# Nanobody swaps against a Brevibacillus minor capsid protein

The target is a minor capsid protein from Brevibacillus, or possibly one domain of it.

Target sequence: MEINKIIKKYLVSKGYNEKEIFLNARPARECISVYSTPGGEPENGLCYPGFQINVKRKDGAYEEIQQITKLLHKIVNATVSGVKIRGFRILDSTPYKLTEEDGCFVYIRNFRLIVKESDI

Starting nanobody, numbered sequentially along the chain like the target: QVQLQESGGGLVQAGGSLRLSCAASGSISNFLVLGWYRQAPGKEREFVAAILREAGPRYADSVKGRFTISRDNAKNTVYLQMNSLKPEDTAVYYCAVEFEDEGDHAYWGQGTQVTVSS

Backbone model:
């Protein structure tokens, strides 16, 4: 199970529409994107898969990525698609404006999860 | 600790309207997600509408354009205005709130029945 799919499913469970969230892609319109990124070294049966959230909005992207960060902080001890989330790390101290495109601002933030290798 | 109580359900003809209310016993001003869900017999509970504090309202595709979520800060109450009701909207409707600092759990109401006759 790819971690970005787990993150998408979790955000949908919190009210996001499936059609506004894209995996490893950012379309030329307002959207949320979840990119898989390199994770941490596996250790003691655990792994540390990485992902990046992109928020692309004409307005309010910084506030929205903060909202998403707060939702993601609650993922610890949840089970999503049979995978128990054992930990959550925020890698960026604050969200970062990556670019402006298509009349939108794009803010990003990087994260890691802690999961059992056997679950993925 | 917050207790939620839904009201406003009932029997209505297709094409009609209902307004659901959810009164909270404690403050919900610091909510992270505040929303409505529904469960039809034999089906899993499904998302209907929510207010994300920093991202505004979200709606399931099946209700978009017909339902409107809103809140009254002074009354500590969230509403679901349901217009152009269809028999497929028949379900028990639940309100729920999630807060930033309480892990992955939500406070749920007991639900209110909505029945839409053809």
């Amino acid at each position: 199970m790819e971690i970005n799919k787990i993150i998408k499913k979790y955000l949908v469970s919190k009210g996001y529409n499936e059609k506004e969230i894209f995996l490893n892609a950012r379309p030329a319109r307002e959207c949320i994107s979840v990119y898989s990124t390199p994770g941490g070294e596996p250790e003691n049966g655990l792994c540390y898969p990485g992902f990046q959230i992109n928020v692309k909005r004409k307005d309010g992207a910084y506030e929205e990525i903060q909202q998403i960060t707060k939702l993601l902080h609650k993922i610890v001890n949840a089970t999503v698609s049979g995978v128990k989330i054992r930990g959550f790390r925020i890698l960026d101290s604050t969200p970062y404006k990556l670019t402006e495109e298509d009349g939108c601002f794009v803010y990003i933030r990087n994260f890691r999860l802690i999961v059992k290798e056997s679950d993925i | 600790q917050v207790q939620l109580q839904e009201s406003g359900g009932g029997l209505v003809q297709a094409g009609g309207s209902l307004r659901l209310s959810c009164a909270a016993s404690g403050s919900i001003s610091n909510f992270l997600v505040l929303g409505w869900y529904r469960q039809a017999p034999g089906k899993e509970r499904e998302f209907v509408a929510a207010i994300l504090r920093e991202a505004g309202p979200r709606y399931a595709d099946s209700v978009k354009g017909r339902f409107t979520i809103s809140r009254d800060n002074a009354k500590n109450t969230v509403y679901l205005q349901m217009n152009s009701l269809k028999p497929e909207d028949t379900a028990v409707y639940y309100c729920a709130v999630e807060f930033e600092d309480e892990g992955d759990h939500a406070y749920w109401g007991q639900g209110t029945q909505v029945t839409v006759s053809s």

All structures and changes in binding described here come from computation, and none was measured.

## E98N

The binder's E98, in CDR3, forms salt bridges with the target's K14 and K74. Replacing it with asparagine gives a large predicted loss, so the starting nanobody remains the reference, the design that each new one builds on and is compared with. The model cannot place the variant reliably. The starting interface probably depends on this charge pairing, which a neutral amide cannot supply.

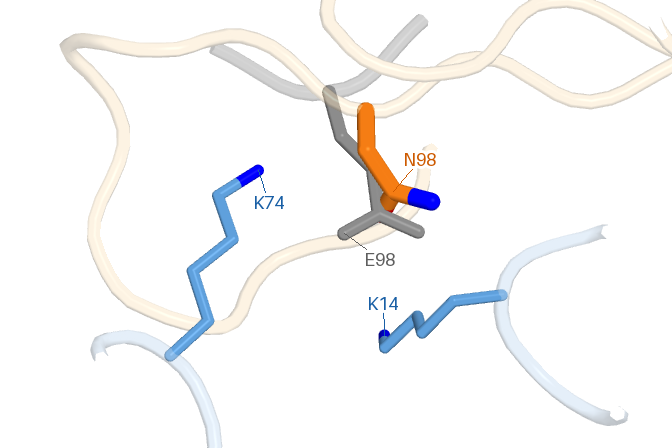
E98N near target K14 and K74, with the old side chain in gray, the new one in orange and target residues in blue. In every panel, a dashed line is a polar contact in that particular model; some don't hold up in repeat predictions, and the text doesn't count them.

## L52F + E98N

The same CDR3 swap, removing the bridges to target K14 and K74, now comes with a change at CDR2's L52, which rests against target Y16. Computed binding goes up, and this design becomes the reference.

F52 reaches both Y16 and Q67 on the target, while N98 hydrogen-bonds to the backbone of target K14. The binder's V33 also meets target L71, and its Y37 bonds to the backbone of target G15. Since E98N fails alone, the rescue belongs to L52F, whose larger ring plausibly fills the space between Y16 and Q67.

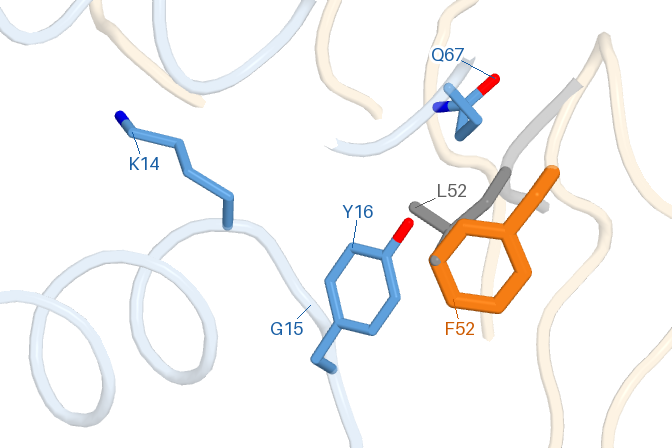
L52F with target K14, G15, Y16 and Q67.

## R58L

R58 in CDR2 makes a salt bridge with target E64, although it also lies against the like-charged target R57. Leucine here is predicted to be highly damaging, and no dependable binding mode emerges. The bridge to E64 appears to be worth more than any relief from repulsion.

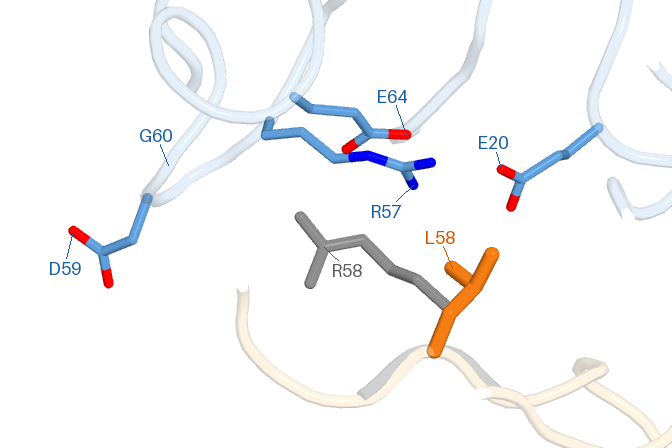
R58L overlaid on the reference pose, near target E20, R57 and E64.

## V33S + R58Y

CDR1's V33 touches target L71, and the binder's R58 still pairs with target E64. With serine and tyrosine in their places, the nanobody is far less likely to bind, by the model. Its position on the target becomes uncertain. Losing either the hydrophobic contact or the charge could be responsible, though the result agrees with R58L.

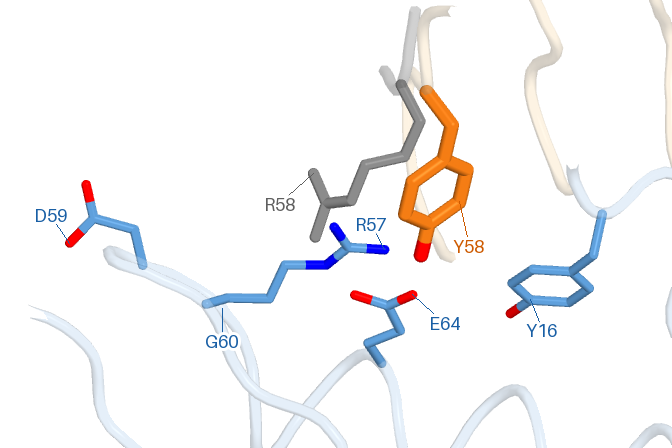
R58Y near target Y16, R57 and E64.

## F52V + A55K

Both swaps fall in CDR2, where F52 contacts target Y16 and Q67, and A55 sits against target E64. Computed binding drops sharply, leaving no trustworthy pose. Valine may be too short to replace the ring, and lysine may crowd a spot suited to alanine despite the acid nearby. The two effects cannot be separated.

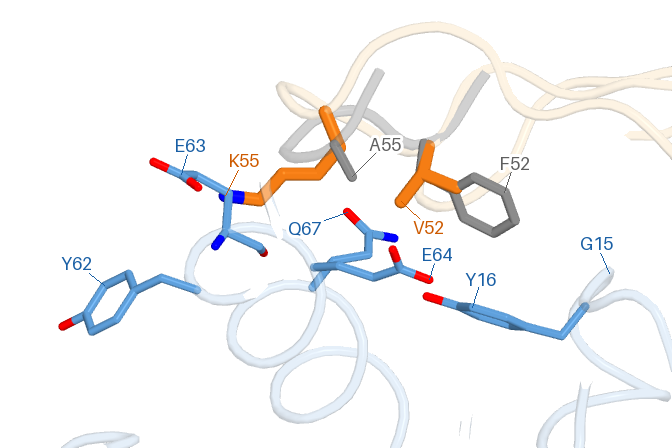
F52V and A55K overlaid on the reference pose, near target Y16, E63, E64 and Q67.

## G103W

G103 in CDR3 hydrogen-bonds through its backbone to target K74. Tryptophan brings a large predicted loss, and the model finds no convincing complex. Glycine permits close approach and unusual backbone angles, and a bulky indole could take away either.

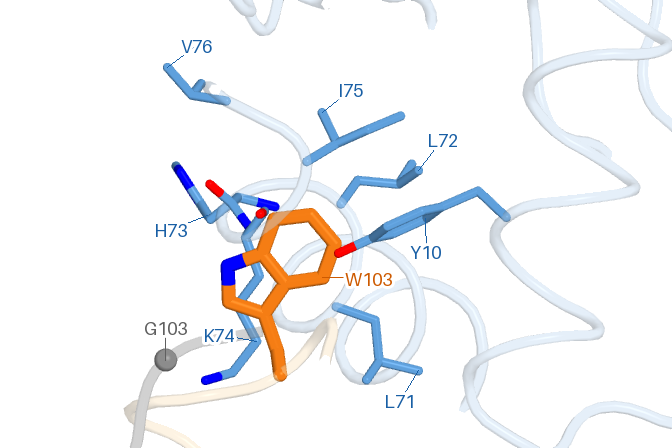
G103W overlaid on the reference pose, near target Y10, L71, K74 and I75.

## R53K + E54L

In CDR2, R53 lies near the like-charged target K70. Its neighbor E54 forms a salt bridge with that lysine, touches target Q67 and bonds to it through the backbone. The pair of swaps is predicted to be advantageous and is carried forward into the reference.

L54 keeps the backbone bond and lies along target Q66, Q67 and K70, and K53 adds its own backbone bond to Q67. Leucine may suit the nonpolar stems of these helix side chains well enough to outweigh the lost bridge, but this design alone cannot divide the credit.

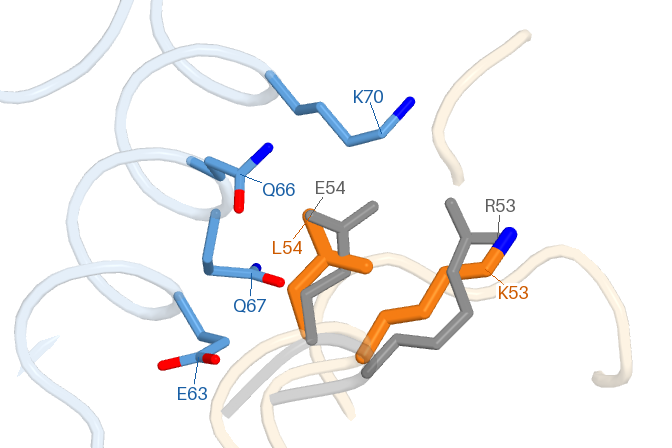
R53K and E54L with target E63, Q66, Q67 and K70.

## F99L + D104L

CDR3's F99 makes a backbone hydrogen bond to target K74. D104, in the same loop, bonds to target Y10 and holds target K14 by both a salt bridge and a backbone bond. Two leucines send computed binding steeply down, with no reliable placement. Losing the aspartate's polar contacts is a plausible cause, although F99 may also support the loop's shape.

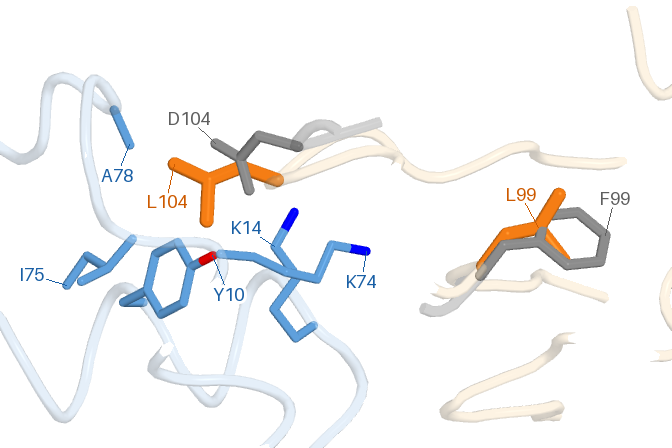
F99L and D104L overlaid on the reference pose, near target Y10, K14 and K74.

## E100S + D104N

These swaps neutralize two CDR3 acids: E100, paired with target K70, and D104, which engages target K14 and Y10. The result is a large predicted loss, and the docking is again unresolved. Asparagine keeps roughly the shape of aspartate, so this lysine-rich surface seems to need negative charge from at least one of these positions.

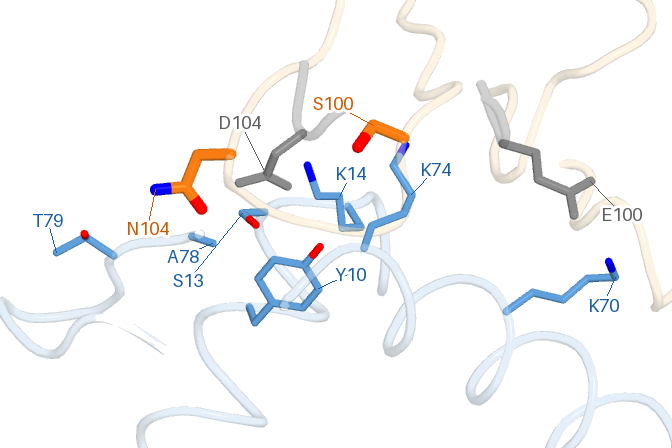
E100S and D104N overlaid on the reference pose, near target Y10, K14, K70 and K74.

## L54R

The binder's L54 covers target Q66, Q67 and K70. Arginine makes the design much less likely to bind, by the model. R54 contacts target E63, Q66 and Q67 and gains a backbone bond with target E64, but leaves K70. Elsewhere, binder V33 loses target L71, binder Y37 loses its bond to target G15, and binder D61 loses a bridge to target R29. Repulsion from K70 may be shifting the whole nanobody.

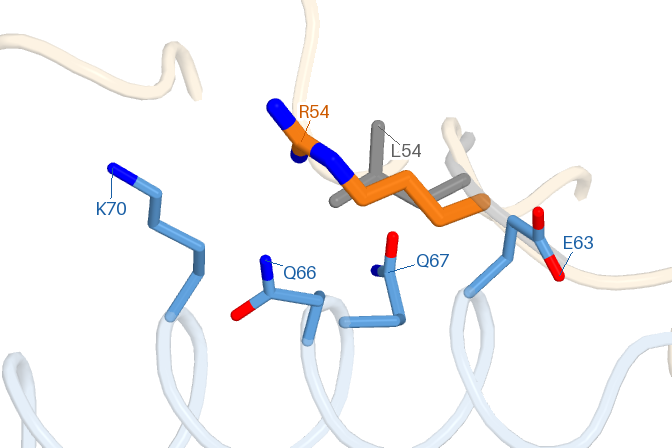
L54R with target E63, Q66, Q67 and K70.

## N98D + F99D

In CDR3, N98 bonds to the backbone of target K14, and the backbone of F99 bonds to target K74. Aspartate at both positions is predicted to be very damaging.

D98 forms a salt bridge with K14 and D99 keeps the bond to K74, yet binder Y37 leaves target G15 and binder V33 leaves target L71. Extra acid does not automatically help near these lysines. The loss of N98's bond or of F99's ring may unsettle the fit.

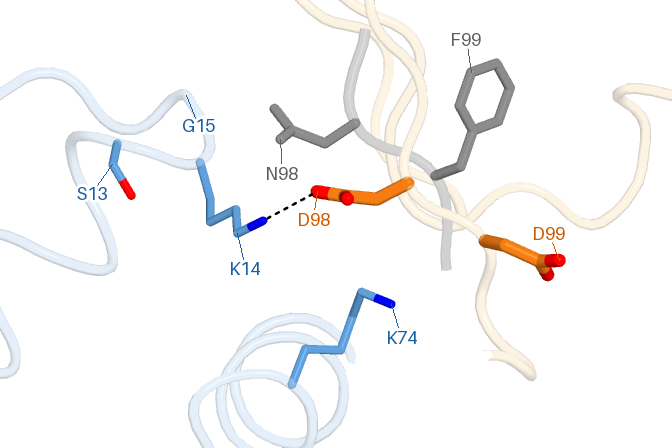
N98D and F99D with target S13, K14, G15 and K74.

## L54E

This swap returns CDR2's L54, lying along target Q66, Q67 and K70, to glutamate while keeping K53. Computed binding goes down. E54 recovers the salt bridge with K70 but does not reach Q66, and binder D104 loses its hydrogen bond to target Y10. This isolates a benefit from leucine, whose nonpolar coverage seems more valuable here than a charge pair.

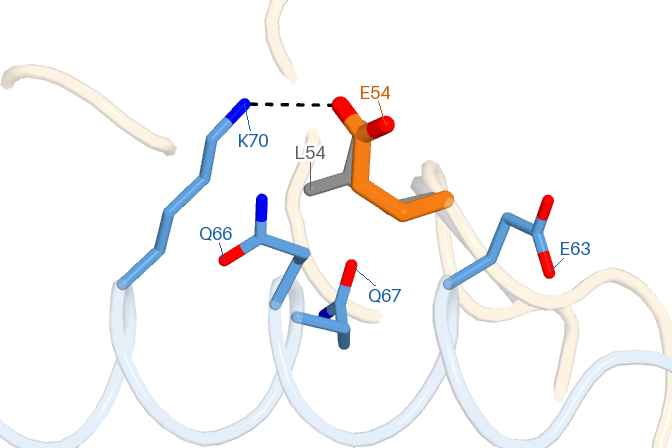
L54E with target E63, Q66, Q67 and K70.

## V33I

CDR1's V33, in contact with target L71, grows by one carbon. The swap gives a predicted gain and joins the reference. I33 now leans on target Y16, and the neighboring binder L32 picks up target Q67. The longer branch probably extends the hydrophobic cluster that the binder's F52 forms with Y16.

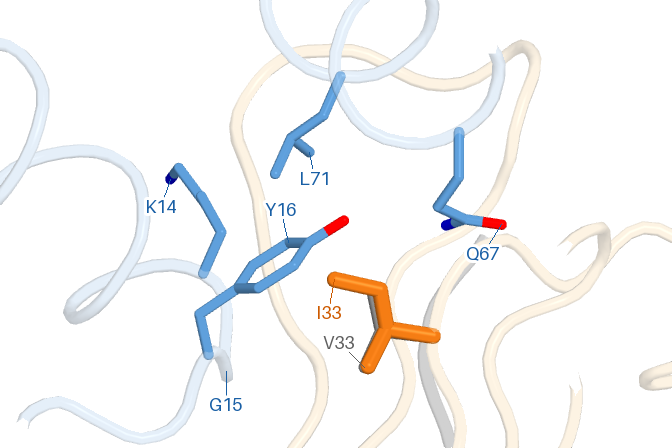
V33I with target K14, G15, Y16, Q67 and L71.

## Y59W

Y59 in CDR2 has no consistent contact with the target. Tryptophan is predicted to be tolerated, with essentially no change, so the reference keeps tyrosine. W59 only grazes target N17, which suggests that a larger ring has little to gain here.

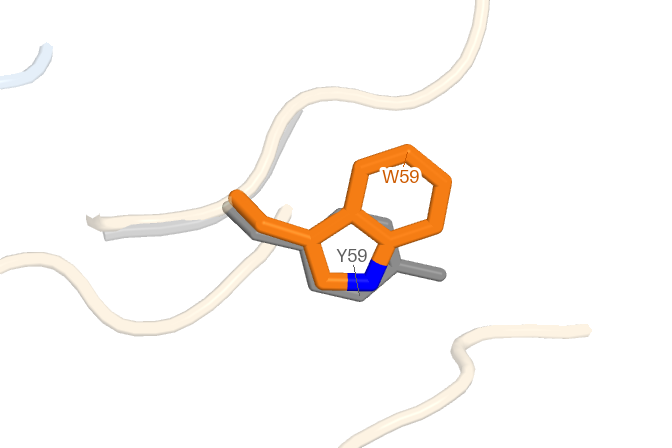
Y59W, with no target residue close enough to be drawn.

## Y59R

The same binder tyrosine, with no lasting target contact, now becomes arginine. Computed binding falls a long way. R59 makes no regular contact either, but the salt bridge from binder D61 to target R29 disappears. Direct contacts do not explain the size of the loss. An aromatic ring may help to support this part of the nanobody.

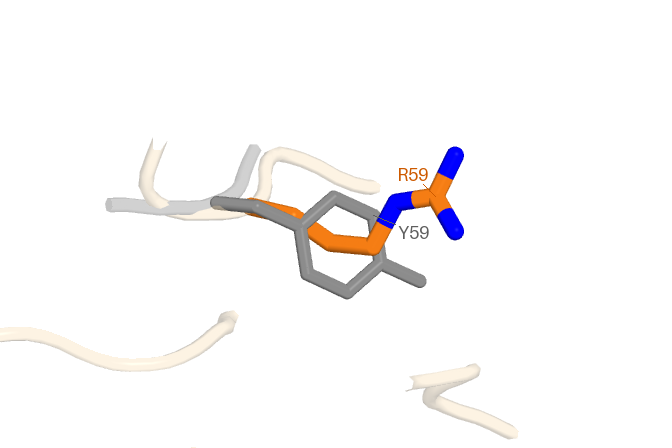
Y59R, with no target residue near enough to appear.

## L54Y + N98E

The binder's L54 spans target Q66, Q67 and K70, while its N98 bonds to the backbone of target K14. Changing both yields a predicted loss.

Y54 retains Q67 and K70 but misses Q66, and E98 restores the original bridges to target K14 and K74. Meanwhile, binder I33 loses target Y16 and binder Y37 loses target G15. Either swap could be responsible, though Y37's bond is also missing in the other designs with an acid at binder position 98.

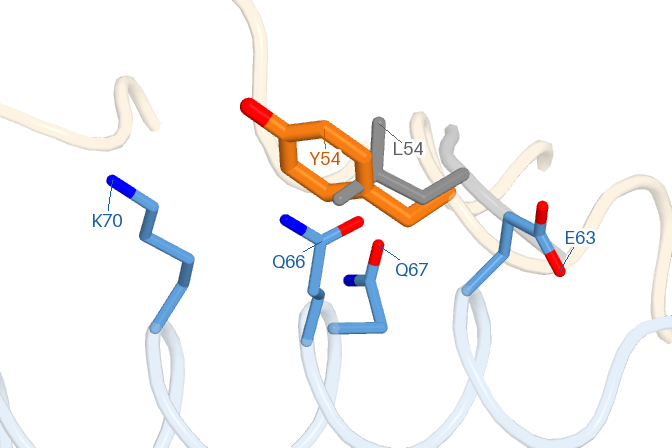
L54Y with target E63, Q66, Q67 and K70.

## A106T

A106 in CDR3 makes no persistent contact with the target. With threonine, the nanobody is more likely to bind, by the model, and the reference takes on the swap. T106 just brushes target S13 and K14, while binder L32 gives up its packing against target Q67. These marginal changes do not account for the gain, which might reflect a steadier loop.

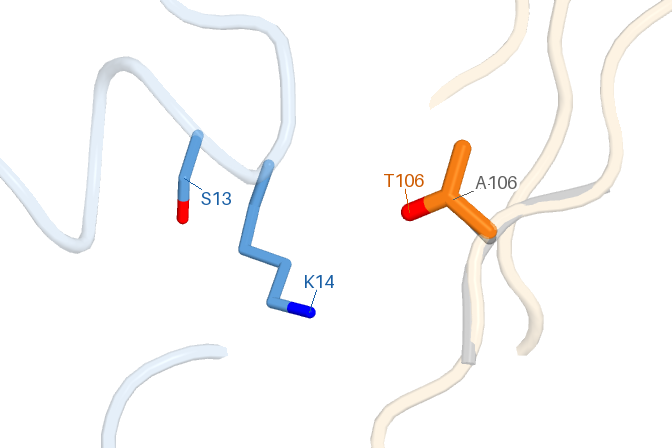
A106T with target S13 and K14.

## F52Y + L54E

In CDR2, F52 sits against target Y16 and Q67, and L54 against target Q66, Q67 and K70. Together the swaps produce a large predicted loss.

Y52 keeps the same partners, and E54 again trades Q66 for a bridge to K70. Binder N98 switches its hydrogen bond from the backbone of target K14 to target K74. L54E alone costs less in an earlier reference, so the added hydroxyl may fit poorly, though F52Y is never tested alone.

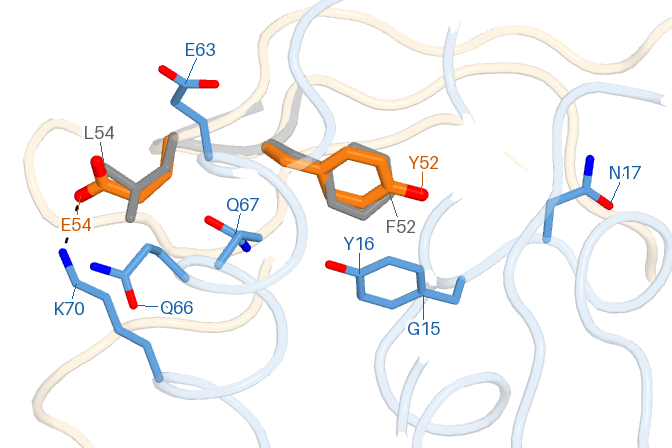
F52Y and L54E with target Y16, Q66, Q67 and K70.

## What the predictions favor

The best design overall carries V33I, L52F, R53K, E54L, E98N and A106T. It shows a large predicted gain over the start, and its interface is modelled with confidence.

Final sequence: QVQLQESGGGLVQAGGSLRLSCAASGSISNFLILGWYRQAPGKEREFVAAIFKLAGPRYADSVKGRFTISRDNAKNTVYLQMNSLKPEDTAVYYCAVNFEDEGDHTYWGQGTQVTVSS

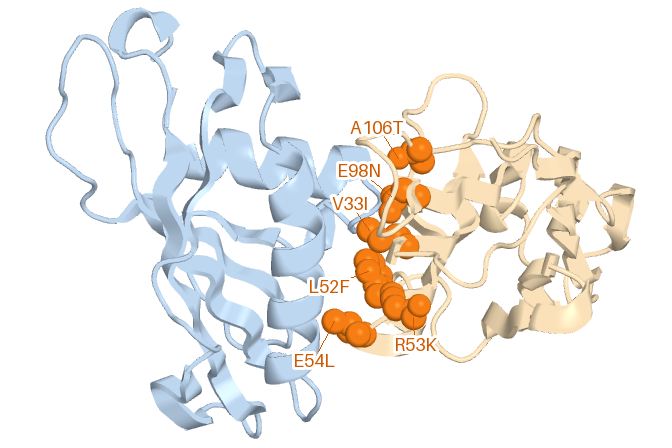
The final complex, with the target in pale blue, the binder in pale orange and the side chains that differ from the start as orange spheres.

The predictions favor hydrophobic side chains around target Y16 and the helix bearing Q66, Q67, K70 and L71. On the binder, that means isoleucine at 33, phenylalanine at 52 and leucine at 54, with backbone bonds from L32, K53 and L54 to target Q67. Charged residues at binder position 54 fare worse, especially arginine.

Polar contacts surround this patch. Binder R58 pairs with target E64, binder E100 with target K70, and binder D104 with target K14 and Y10. The binder's Y37 and N98 bond to the target backbone at G15 and K14, but asparagine at 98 succeeds only alongside F52. Threonine at binder position 106 is favored for unclear reasons.

The models argue against removing the binder's R58, neutralizing E100 and D104 together, putting bulk at G103 or replacing the ring at 59 with arginine. Added salt bridges are a poor guide on this target, since the designs that introduce them at binder positions 54 or 98 all show predicted losses.